Researcher: The target is dUTP diphosphatase: MRIGFKALHPDAVMPKYANDQAAGADLVANIKLTLNNERFTEFTLDPGERKLIKTGVALEMPPGIWAEVRGRSGLAYNQGIAILGGTIDSDYRGDIGVIMLNTGDEPFVVKHGERIAQLVVETYVRGHFVEKAELRETARGEGGFGSTGMAA

The starting nanobody, numbered sequentially along its chain, is: DVQLVESGGGLVQPGGSLRLSCAASGRTDDGYVIGWFRQAPGKEREFIGAIQLSENIIYYALSEKGRFTISRDNSKNTLYLQMNSLRPEDTAVYYCAAKGLGGNFPGREEVYWGQGTLVTVSS

The two are predicted to dock like this:
Amino acid sequence: MRIGFKALHPDAVMPKYANDQAAGADLVANIKLTLNNERFTEFTLDPGERKLIKTGVALEMPPGIWAEVRGRSGLAYNQGIAILGGTIDSDYRGDIGVIMLNTGDEPFVVKHGERIAQLVVETYVRGHFVEKAELRETARGEGGFGSTGMAA
Amino acid sequence: DVQLVESGGGLVQPGGSLRLSCAASGRTDDGYVIGWFRQAPGKEREFIGAIQLSENIIYYALSEKGRFTISRDNSKNTLYLQMNSLRPEDTAVYYCAAKGLGGNFPGREEVYWGQGTLVTVSS
């Protein structure tokens, strides 16, 4: 499948798959700024803080395709970094942002040029919701959230 | 054009705290970065920290991490510098500066400076 890519800044990094088996393409932080010849290439995300991190990536996806911004499991497990939101519709042409939340107890340094998330390209089924007064019964019924129990 | 006015400087004892303000006026938008610098007598101008307005991301010079905090008042277009545990070597004229960002905001690349506010840390 072909997906259009546009760099919104000269140093934006095109999403890449790490290998042929990877489900997600890397998203790279684009946070380099310059003020009076000072270059700012990193900042600290403190515990409990959340920020929108730009990637400088814009996409052109065909209809019927969407993309999901997902966390990297290493960042999630080792540093407690959660990714919030992340639905990228096929008609979105803006800068793809990564909403990072630090759920850990240590500051996390976000660095320009480092991988902070991944982009999973997916197909979707558009649902047609029909209101009903009654739903068909099932064995599960209203059961969920571990309704079969933890103790087999 | 952007105009910047610093305020809040003065004399403070070692170990004290002070909050500086930088009021920005003119045509600013989310495509600006605003930052704090300082210059002690006989020294080069030194970067303290900056905020990127569109993402509300704050950058600090490593040497100032922990004692200085940058914040802003969105309703007043004002940037603050909270300085704690002040030392005599923090004595300097403190400046704010602003610049438009490239990329999505072309044509706003001039650096605008305030006139500065003096901070003296002395017994």
């Amino acid at each position: 499948m072909r997906i259009g890519f546009k760099a919104l800044h000269p140093d934006a990094v095109m999403p890449k798959y790490a290998n042929d088996q990877a489900a997600g393409a890397d998203l790279v932080a684009n946070i380099k700024l310059t003020l009076n010849n000072e270059r700012f290439t990193e900042f600290t995300l403190d515990p409990g803080e959340r920020k929108l991190i730009k990637t400088g990536v814009a996409l052109e996806m065909p209809p019927g395709i969407w993309a999901e911004v997902r966390g990297r499991s290493g960042l999630a497990y080792n540093q407690g970094i959660a990714i919030l939101g992340g639905t990228i519709d096929s008609d979105y042409r803006g800068d793809i942002g990564v909403i990072m939340l630090n759920t850990g107890d240590e500051p996390f340094v976000v660095k320009h040029g480092e991988r902070i998330a991944q982009l999973v390209v997916e197909t979707y089924v558009r649902g047609h919701f029909v209101e009903k007064a009654e739903l068909r019964e099932t064995a599960r019924g209203e059961g969920g959230f571990g309704s079969t129990g933890m103790a087999a | 054009d952007v105009q910047l006015v610093e305020s809040g400087g003065g004399l403070v004892q070692p170990g004290g705290s002070l909050r500086l303000s930088c009021a920005a006026s003119g045509r600013t938008d989310d495509g600006y970065v605003i930052g704090w610098f300082r210059q002690a007598p006989g020294k080069e101008r030194e970067f303290i920290g900056a905020i990127q307005l569109s993402e509300n991301i704050i950058y600090y010079a490593l040497s100032e991490k922990g004692r200085f905090t940058i914040s802003r008042d969105n309703s007043k277009n004002t940037l603050y510098l909270q300085m704690n545990s002040l030392r005599p070597e923090d004595t300097a004229v403190y400046y704010c500066a602003a610049k438009g960002l490239g990329g999505n905001f072309p044509g706003r690349e001039e650096v605008y400076w305030g006139q500065g506010t003096l901070v003296t840390v002395s017994s």

Modeller: Every structure and binding outcome here is computed by a prediction model, not measured.

Researcher: What do E55Y, I57L and K99G do? Binder Glu55 forms a salt bridge with target Lys54, binder Ile57 contacts target Phe43, and binder Lys99 hydrogen-bonds to the target's Thr34 backbone.

Modeller: Predicted binding is essentially unchanged, so the starting design stays. Both polar links disappear, but binder Leu57 adds contacts with target Ile31 and Lys51, which may compensate.

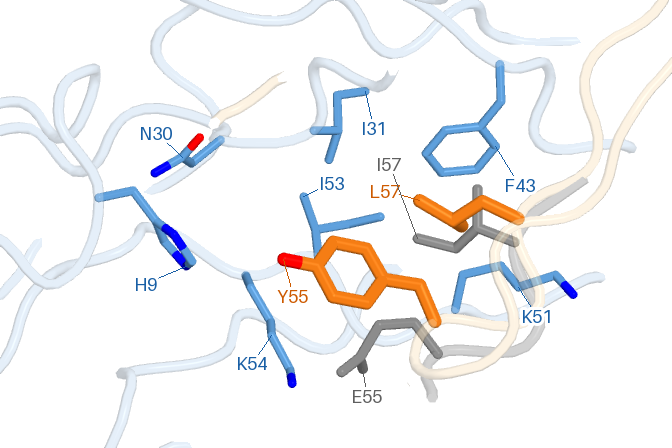
E55Y and I57L near target Ile31, Phe43 and Lys54, with old side chains gray, new ones orange and target residues blue. These views use one predicted model apiece and draw its polar contacts as dashes; the text follows the consensus of the predictions, so the two can differ.

Researcher: And A50V, I58T, A97D and L101I? Both alanines lie by target Leu35, while binder Ile58 grazes target Phe43.

Modeller: This scores below the starting design, with no reliable placement. Putting a charged aspartate against a leucine may be costly.

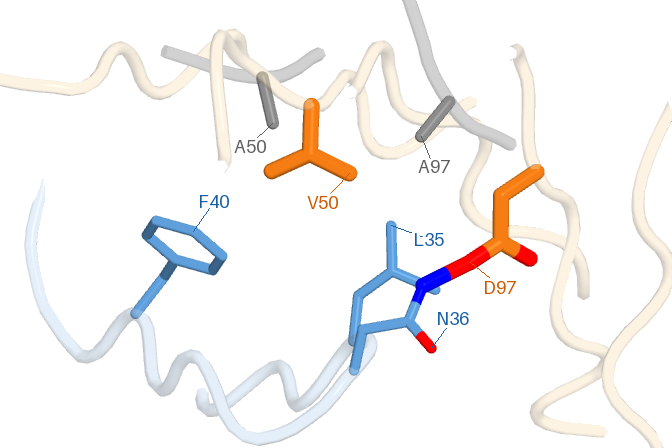
A50V and A97D near target Leu35, Asn36 and Phe40.

Researcher: What about V33A, N56L and G103L? Binder Asn56 bonds through its backbone to target Lys51; the other two only brush the target.

Modeller: Predicted binding is reduced. The pose is too uncertain for contacts to explain why.

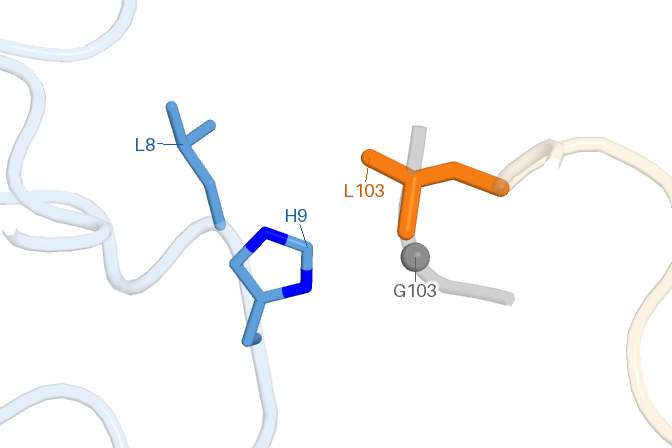
G103L, laid onto the earlier design's pose, near target Leu8 and His9.

Researcher: How do K99Q and F105G fare? Binder Lys99 touches target Thr34 and Leu35, while binder Phe105 has no stable partner.

Modeller: Predicted binding is improved, making this the best design so far. Binder Gln99 stays against target Leu35 and hydrogen-bonds to the Asn36 backbone instead. A neutral amide may suit this spot, though F105G could also contribute.

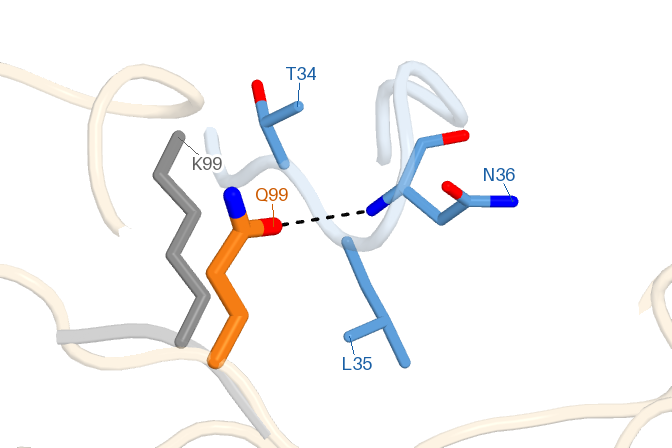
K99Q beside target Thr34, Leu35 and Asn36.

Researcher: From there, Q52V and Q99N? Binder Gln52 rests on target Leu33, and binder Gln99 makes that backbone bond.

Modeller: The variant scores far below the best design so far and has no dependable pose. Asparagine may be too short to make the bond, but its effect is not isolated.

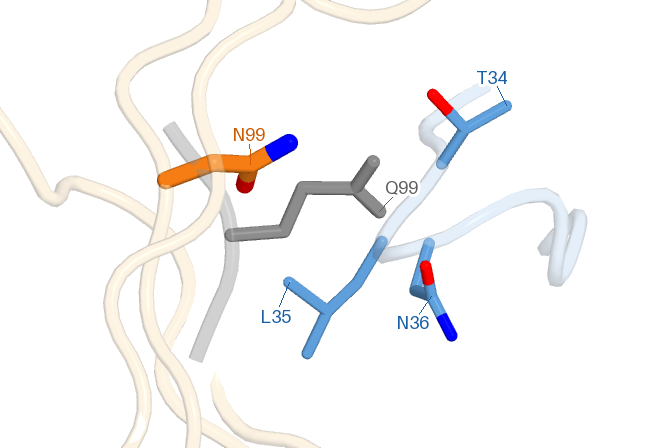
Q99N beside target Thr34, Leu35 and Asn36.

Researcher: What of I34M, E55T, N56E and G107P? Binder Glu55 and Asn56 engage target Lys54 and Lys51 respectively; the others make little or no contact.

Modeller: Predicted binding is improved, and all four mutations carry forward. Binder Thr55 gives up the salt bridge, but binder Ser54 gains a hydrogen bond to target Lys54. Binder Glu56 keeps the backbone bond to target Lys51, whose charge it plausibly complements.

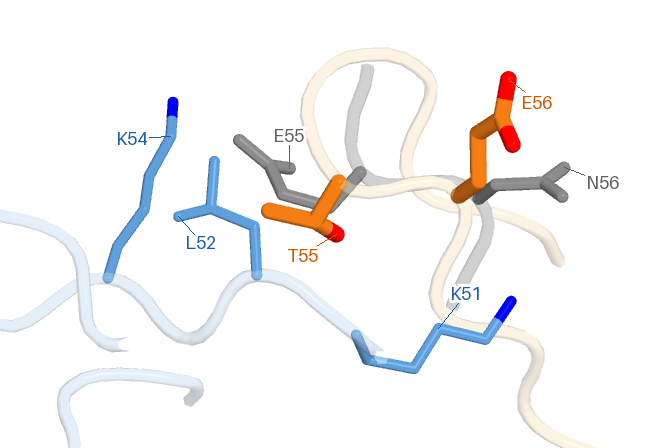
E55T and N56E near target Lys51, Leu52 and Lys54.

Researcher: Then A50M, I57M, A97M and G103Y? Binder Ala50 contacts target Phe40, and binder Ile57 spans target Phe43 and Lys51.

Modeller: Predicted binding is greatly reduced. Binder Met50 and Met97 press on target Leu35, but binder Met57 misses target Lys51, and binder Ser54 loses its hydrogen bond. Added bulk may disturb the surrounding fit.

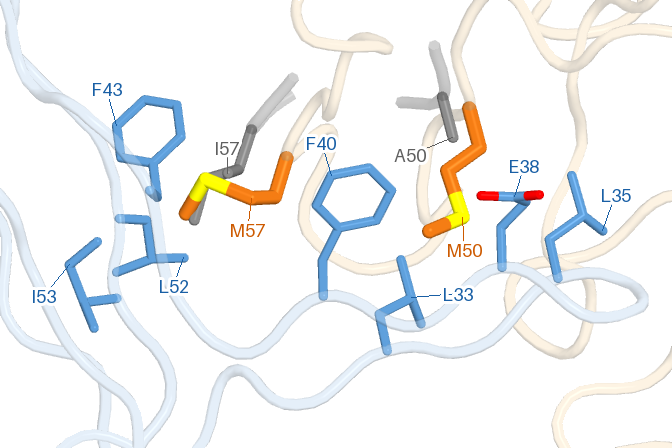
I57M and A50M near target Leu33, Leu35, Phe40 and Phe43.

Researcher: What happens with T55S, Y59H and N104R? Binder Tyr59 bonds to the target's Ile31 backbone and lies against its Leu33, Phe40, Glu42 and Phe43. Binder Thr55 meets target Lys54, and binder Asn104 bonds to target Asp11.

Modeller: This falls far below the best design so far. Binder His59 bonds to the target's Glu42 backbone, abandoning Ile31 and Leu33, and the Asp11 bond also goes. Histidine probably fills the site less well.

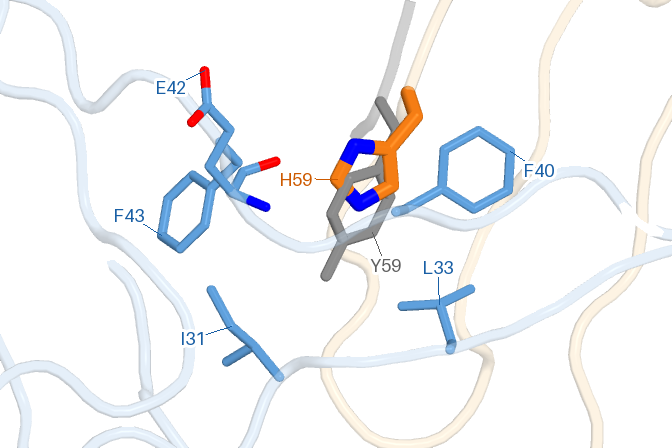
Y59H among target Ile31, Leu33, Phe40, Glu42 and Phe43.

Researcher: And G35P, S54G, E56L and N104D? Binder Gly35 grazes target Leu35; the others hydrogen-bond to target Lys54, Lys51 and Asp11.

Modeller: Predicted binding is sharply reduced. The pose shifts, only the Lys51 bond survives among those three, and binder Phe37 leaves target Leu35 and Glu38. Proline may distort the binder's backbone.

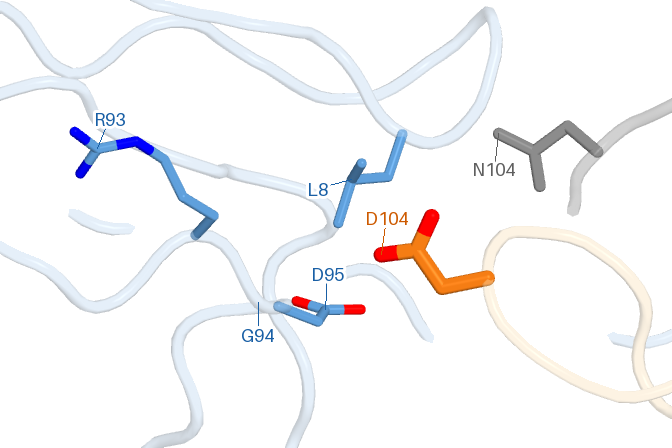
N104D near target Leu8, Arg93 and Asp95, with the old binder laid onto the new pose.

Researcher: How about T55W and N104V, where the old residues touch target Lys54 and Asp11?

Modeller: The pair scores far below the best design so far. Binder Trp55 spreads across target Asn30 to Leu33, yet hydrogen bonds to target Lys51, Lys54 and Asp11 vanish. The extra packing apparently cannot replace them.

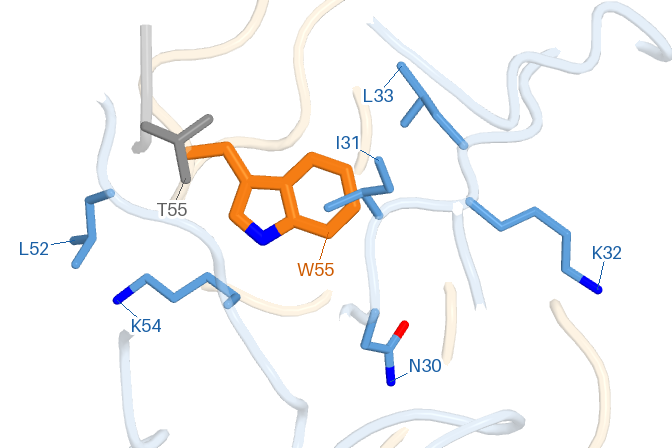
T55W near target Asn30 to Leu33 and Lys54.

Researcher: What about V33E and N104R? Binder Val33 sits against target Leu35, and binder Asn104 against target Asp11.

Modeller: Predicted binding is much reduced. Binder Glu33 bonds to the target's Thr34 and Leu35 backbone, but burying a charge among leucines may outweigh that. Binder Arg104 also loses the Asp11 bond.

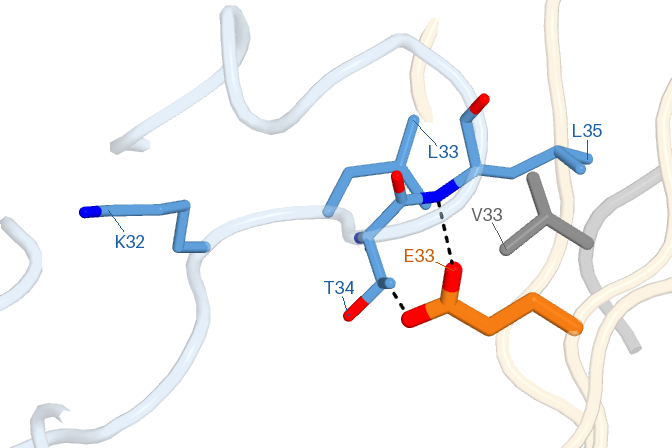
V33E beside target Leu33, Thr34 and Leu35.

Researcher: And T28I, Q52N and S54E? Binder Thr28 has no steady partner, binder Gln52 touches target Leu33, and binder Ser54 bonds to target Lys54.

Modeller: This scores above the best design so far and replaces it. Binder Glu54 forms a salt bridge with target Lys54, a likely contributor, though not tested alone. Binder Asn52 retains the Leu33 contact, and binder Ile28 finds no stable one.

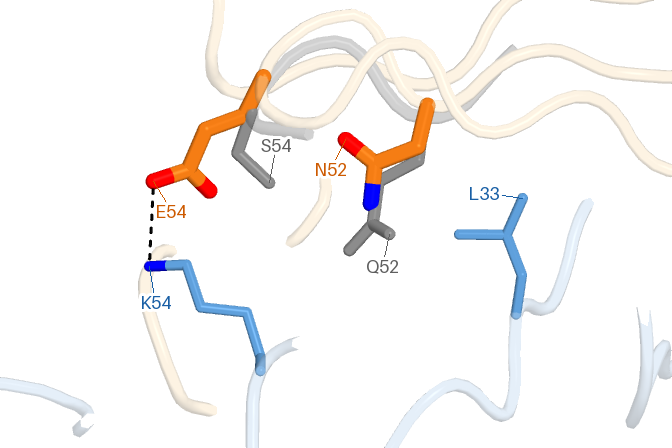
Q52N and S54E near target Leu33 and Lys54.

Researcher: What do I58L, Y59L and N104D do? Binder Ile58 grazes target Phe43, binder Tyr59 bonds to target Ile31, and binder Asn104 now contacts target Leu8.

Modeller: They greatly reduce predicted binding. Binder Leu59 preserves the packing but has no hydroxyl for the hydrogen bond, and binder Asp104 only skims target Leu8. Either loss could matter.

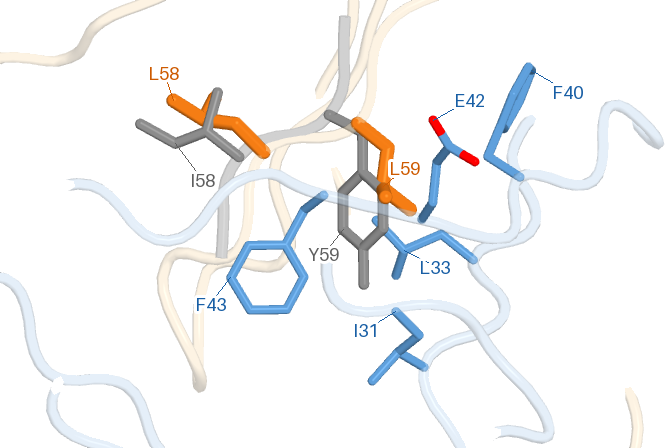
Y59L and I58L near target Ile31, Phe40 and Phe43.

Researcher: And Q99V with P107N? Binder Gln99 bonds to the target's Asn36 backbone, and binder Pro107 rests on target Thr34.

Modeller: Predicted binding is strongly reduced. Both contacts go, as does nearby packing on target Leu33 and Asn36. Binder Val99 reaches target Leu35, but that nonpolar contact seems insufficient.

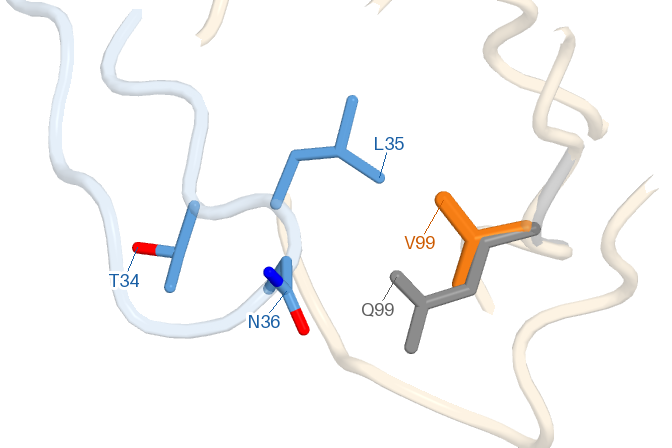
Q99V beside target Thr34, Leu35 and Asn36.

Researcher: How do M34V, E54Q, I57L and G105W fare? Binder Glu54 holds the salt bridge, and binder Ile57 contacts target Phe43 and Lys51.

Modeller: They score below the best design so far. Binder Leu57 adds target Ile31 and Ile53, but neutral binder Gln54 cannot keep the salt bridge, suggesting that the charge matters.

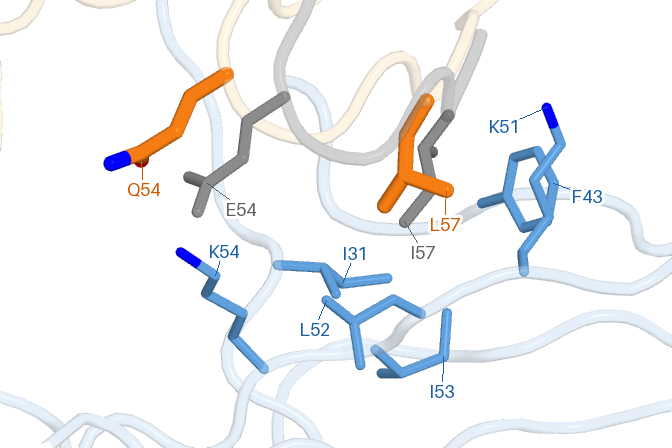
I57L and E54Q near target Phe43, Lys51, Ile53 and Lys54.

Researcher: What of G35P, Y59F, Q99Y and L101Y? Binder Tyr59 and Gln99 bond to the target backbone at Ile31 and Asn36; the others make glancing contact.

Modeller: Predicted binding is heavily reduced. Binder Phe59 keeps the ring's packing and binder Tyr99 meets target Leu35, but both bonds are lost, which probably contributes.

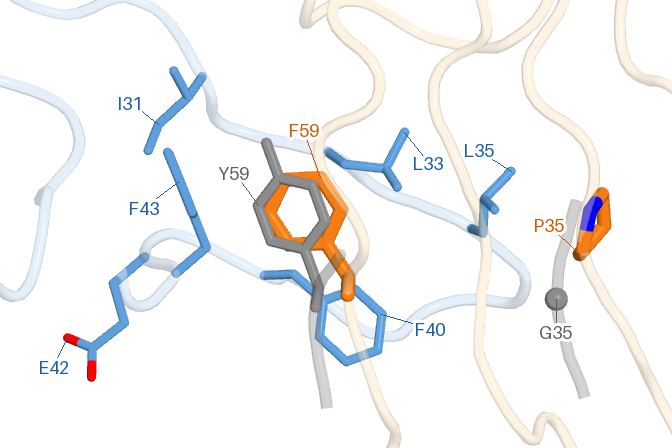
Y59F and G35P near target Ile31, Leu33, Leu35 and Phe40.

Researcher: Then E54S, Y59A and L101I? The old residues pair with target Lys54, cover the patch around target Phe40, and brush target Leu33, respectively.

Modeller: This lands far below the best design so far. Binder Ala59 reaches only target Phe40, likely leaving a gap, and the salt bridge becomes a hydrogen bond.

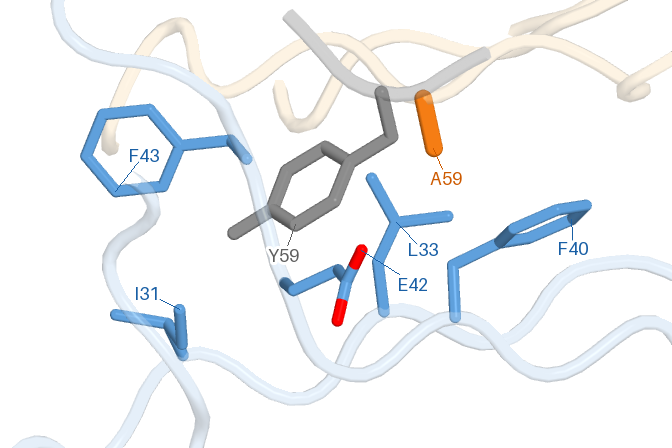
Y59A among target Ile31, Leu33, Phe40 and Glu42.

Researcher: And G35T, E54D, Y59N and G105F? Binder Glu54 and Tyr59 link to target Lys54 and Ile31, while the glycines contribute little contact.

Modeller: Predicted binding is greatly reduced. No trustworthy pose emerges, so contacts cannot assign the cause.

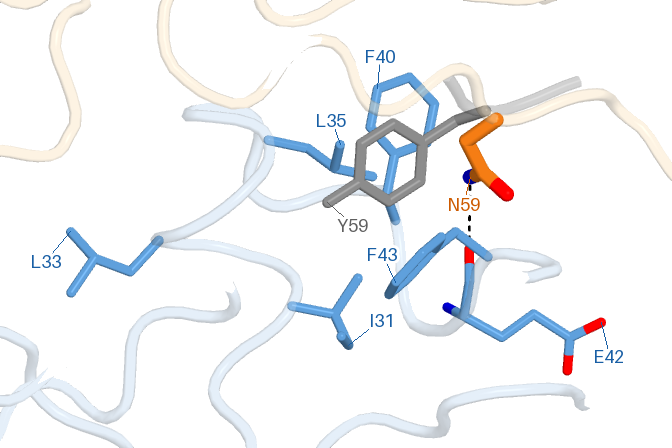
Y59N near target Ile31, Leu33, Phe40 and Glu42.

Researcher: Which design is best overall?

Modeller: The one carrying T28I, I34M, Q52N, S54E, E55T, N56E, K99Q, F105G and G107P. It scores far above the start, with a moderately confident predicted interface: DVQLVESGGGLVQPGGSLRLSCAASGRIDDGYVMGWFRQAPGKEREFIGAINLETEIIYYALSEKGRFTISRDNSKNTLYLQMNSLRPEDTAVYYCAAQGLGGNGPPREEVYWGQGTLVTVSS

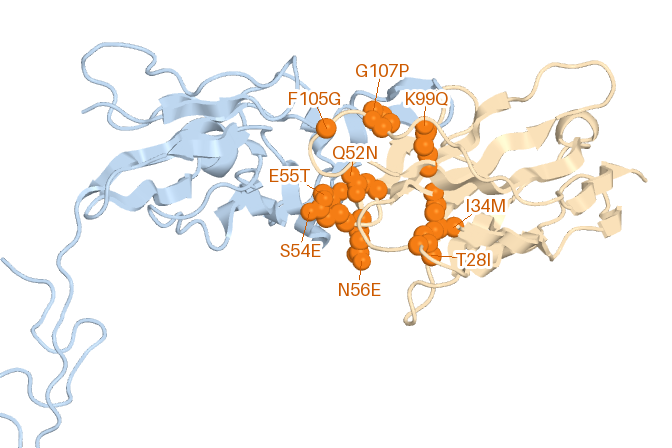
The final complex, with the target pale blue, the binder pale orange and side chains that differ from the start as orange spheres.

Researcher: What does this target want from a binder?

Modeller: Mutations come in groups, so individual roles are inferred. The predictions favor tyrosine at binder position 59, with its ring against target Leu33 and Phe40 and a hydrogen bond to the Ile31 backbone; every variant replacing it scores far lower. They also favor binder Gln99, reaching the target's Asn36 backbone, and glutamates at binder positions 54 and 56, near target Lys54 and Lys51. The binder's hydrophobic Val33, Phe37, Phe47, Ile57 and Trp113 supply the surrounding packing.

They disfavor acidic residues beside target Leu35, extra bulk at binder positions 50 and 97, and replacing binder Gly35 or Asn104. Added packing does not improve predicted binding here when it costs the established polar links.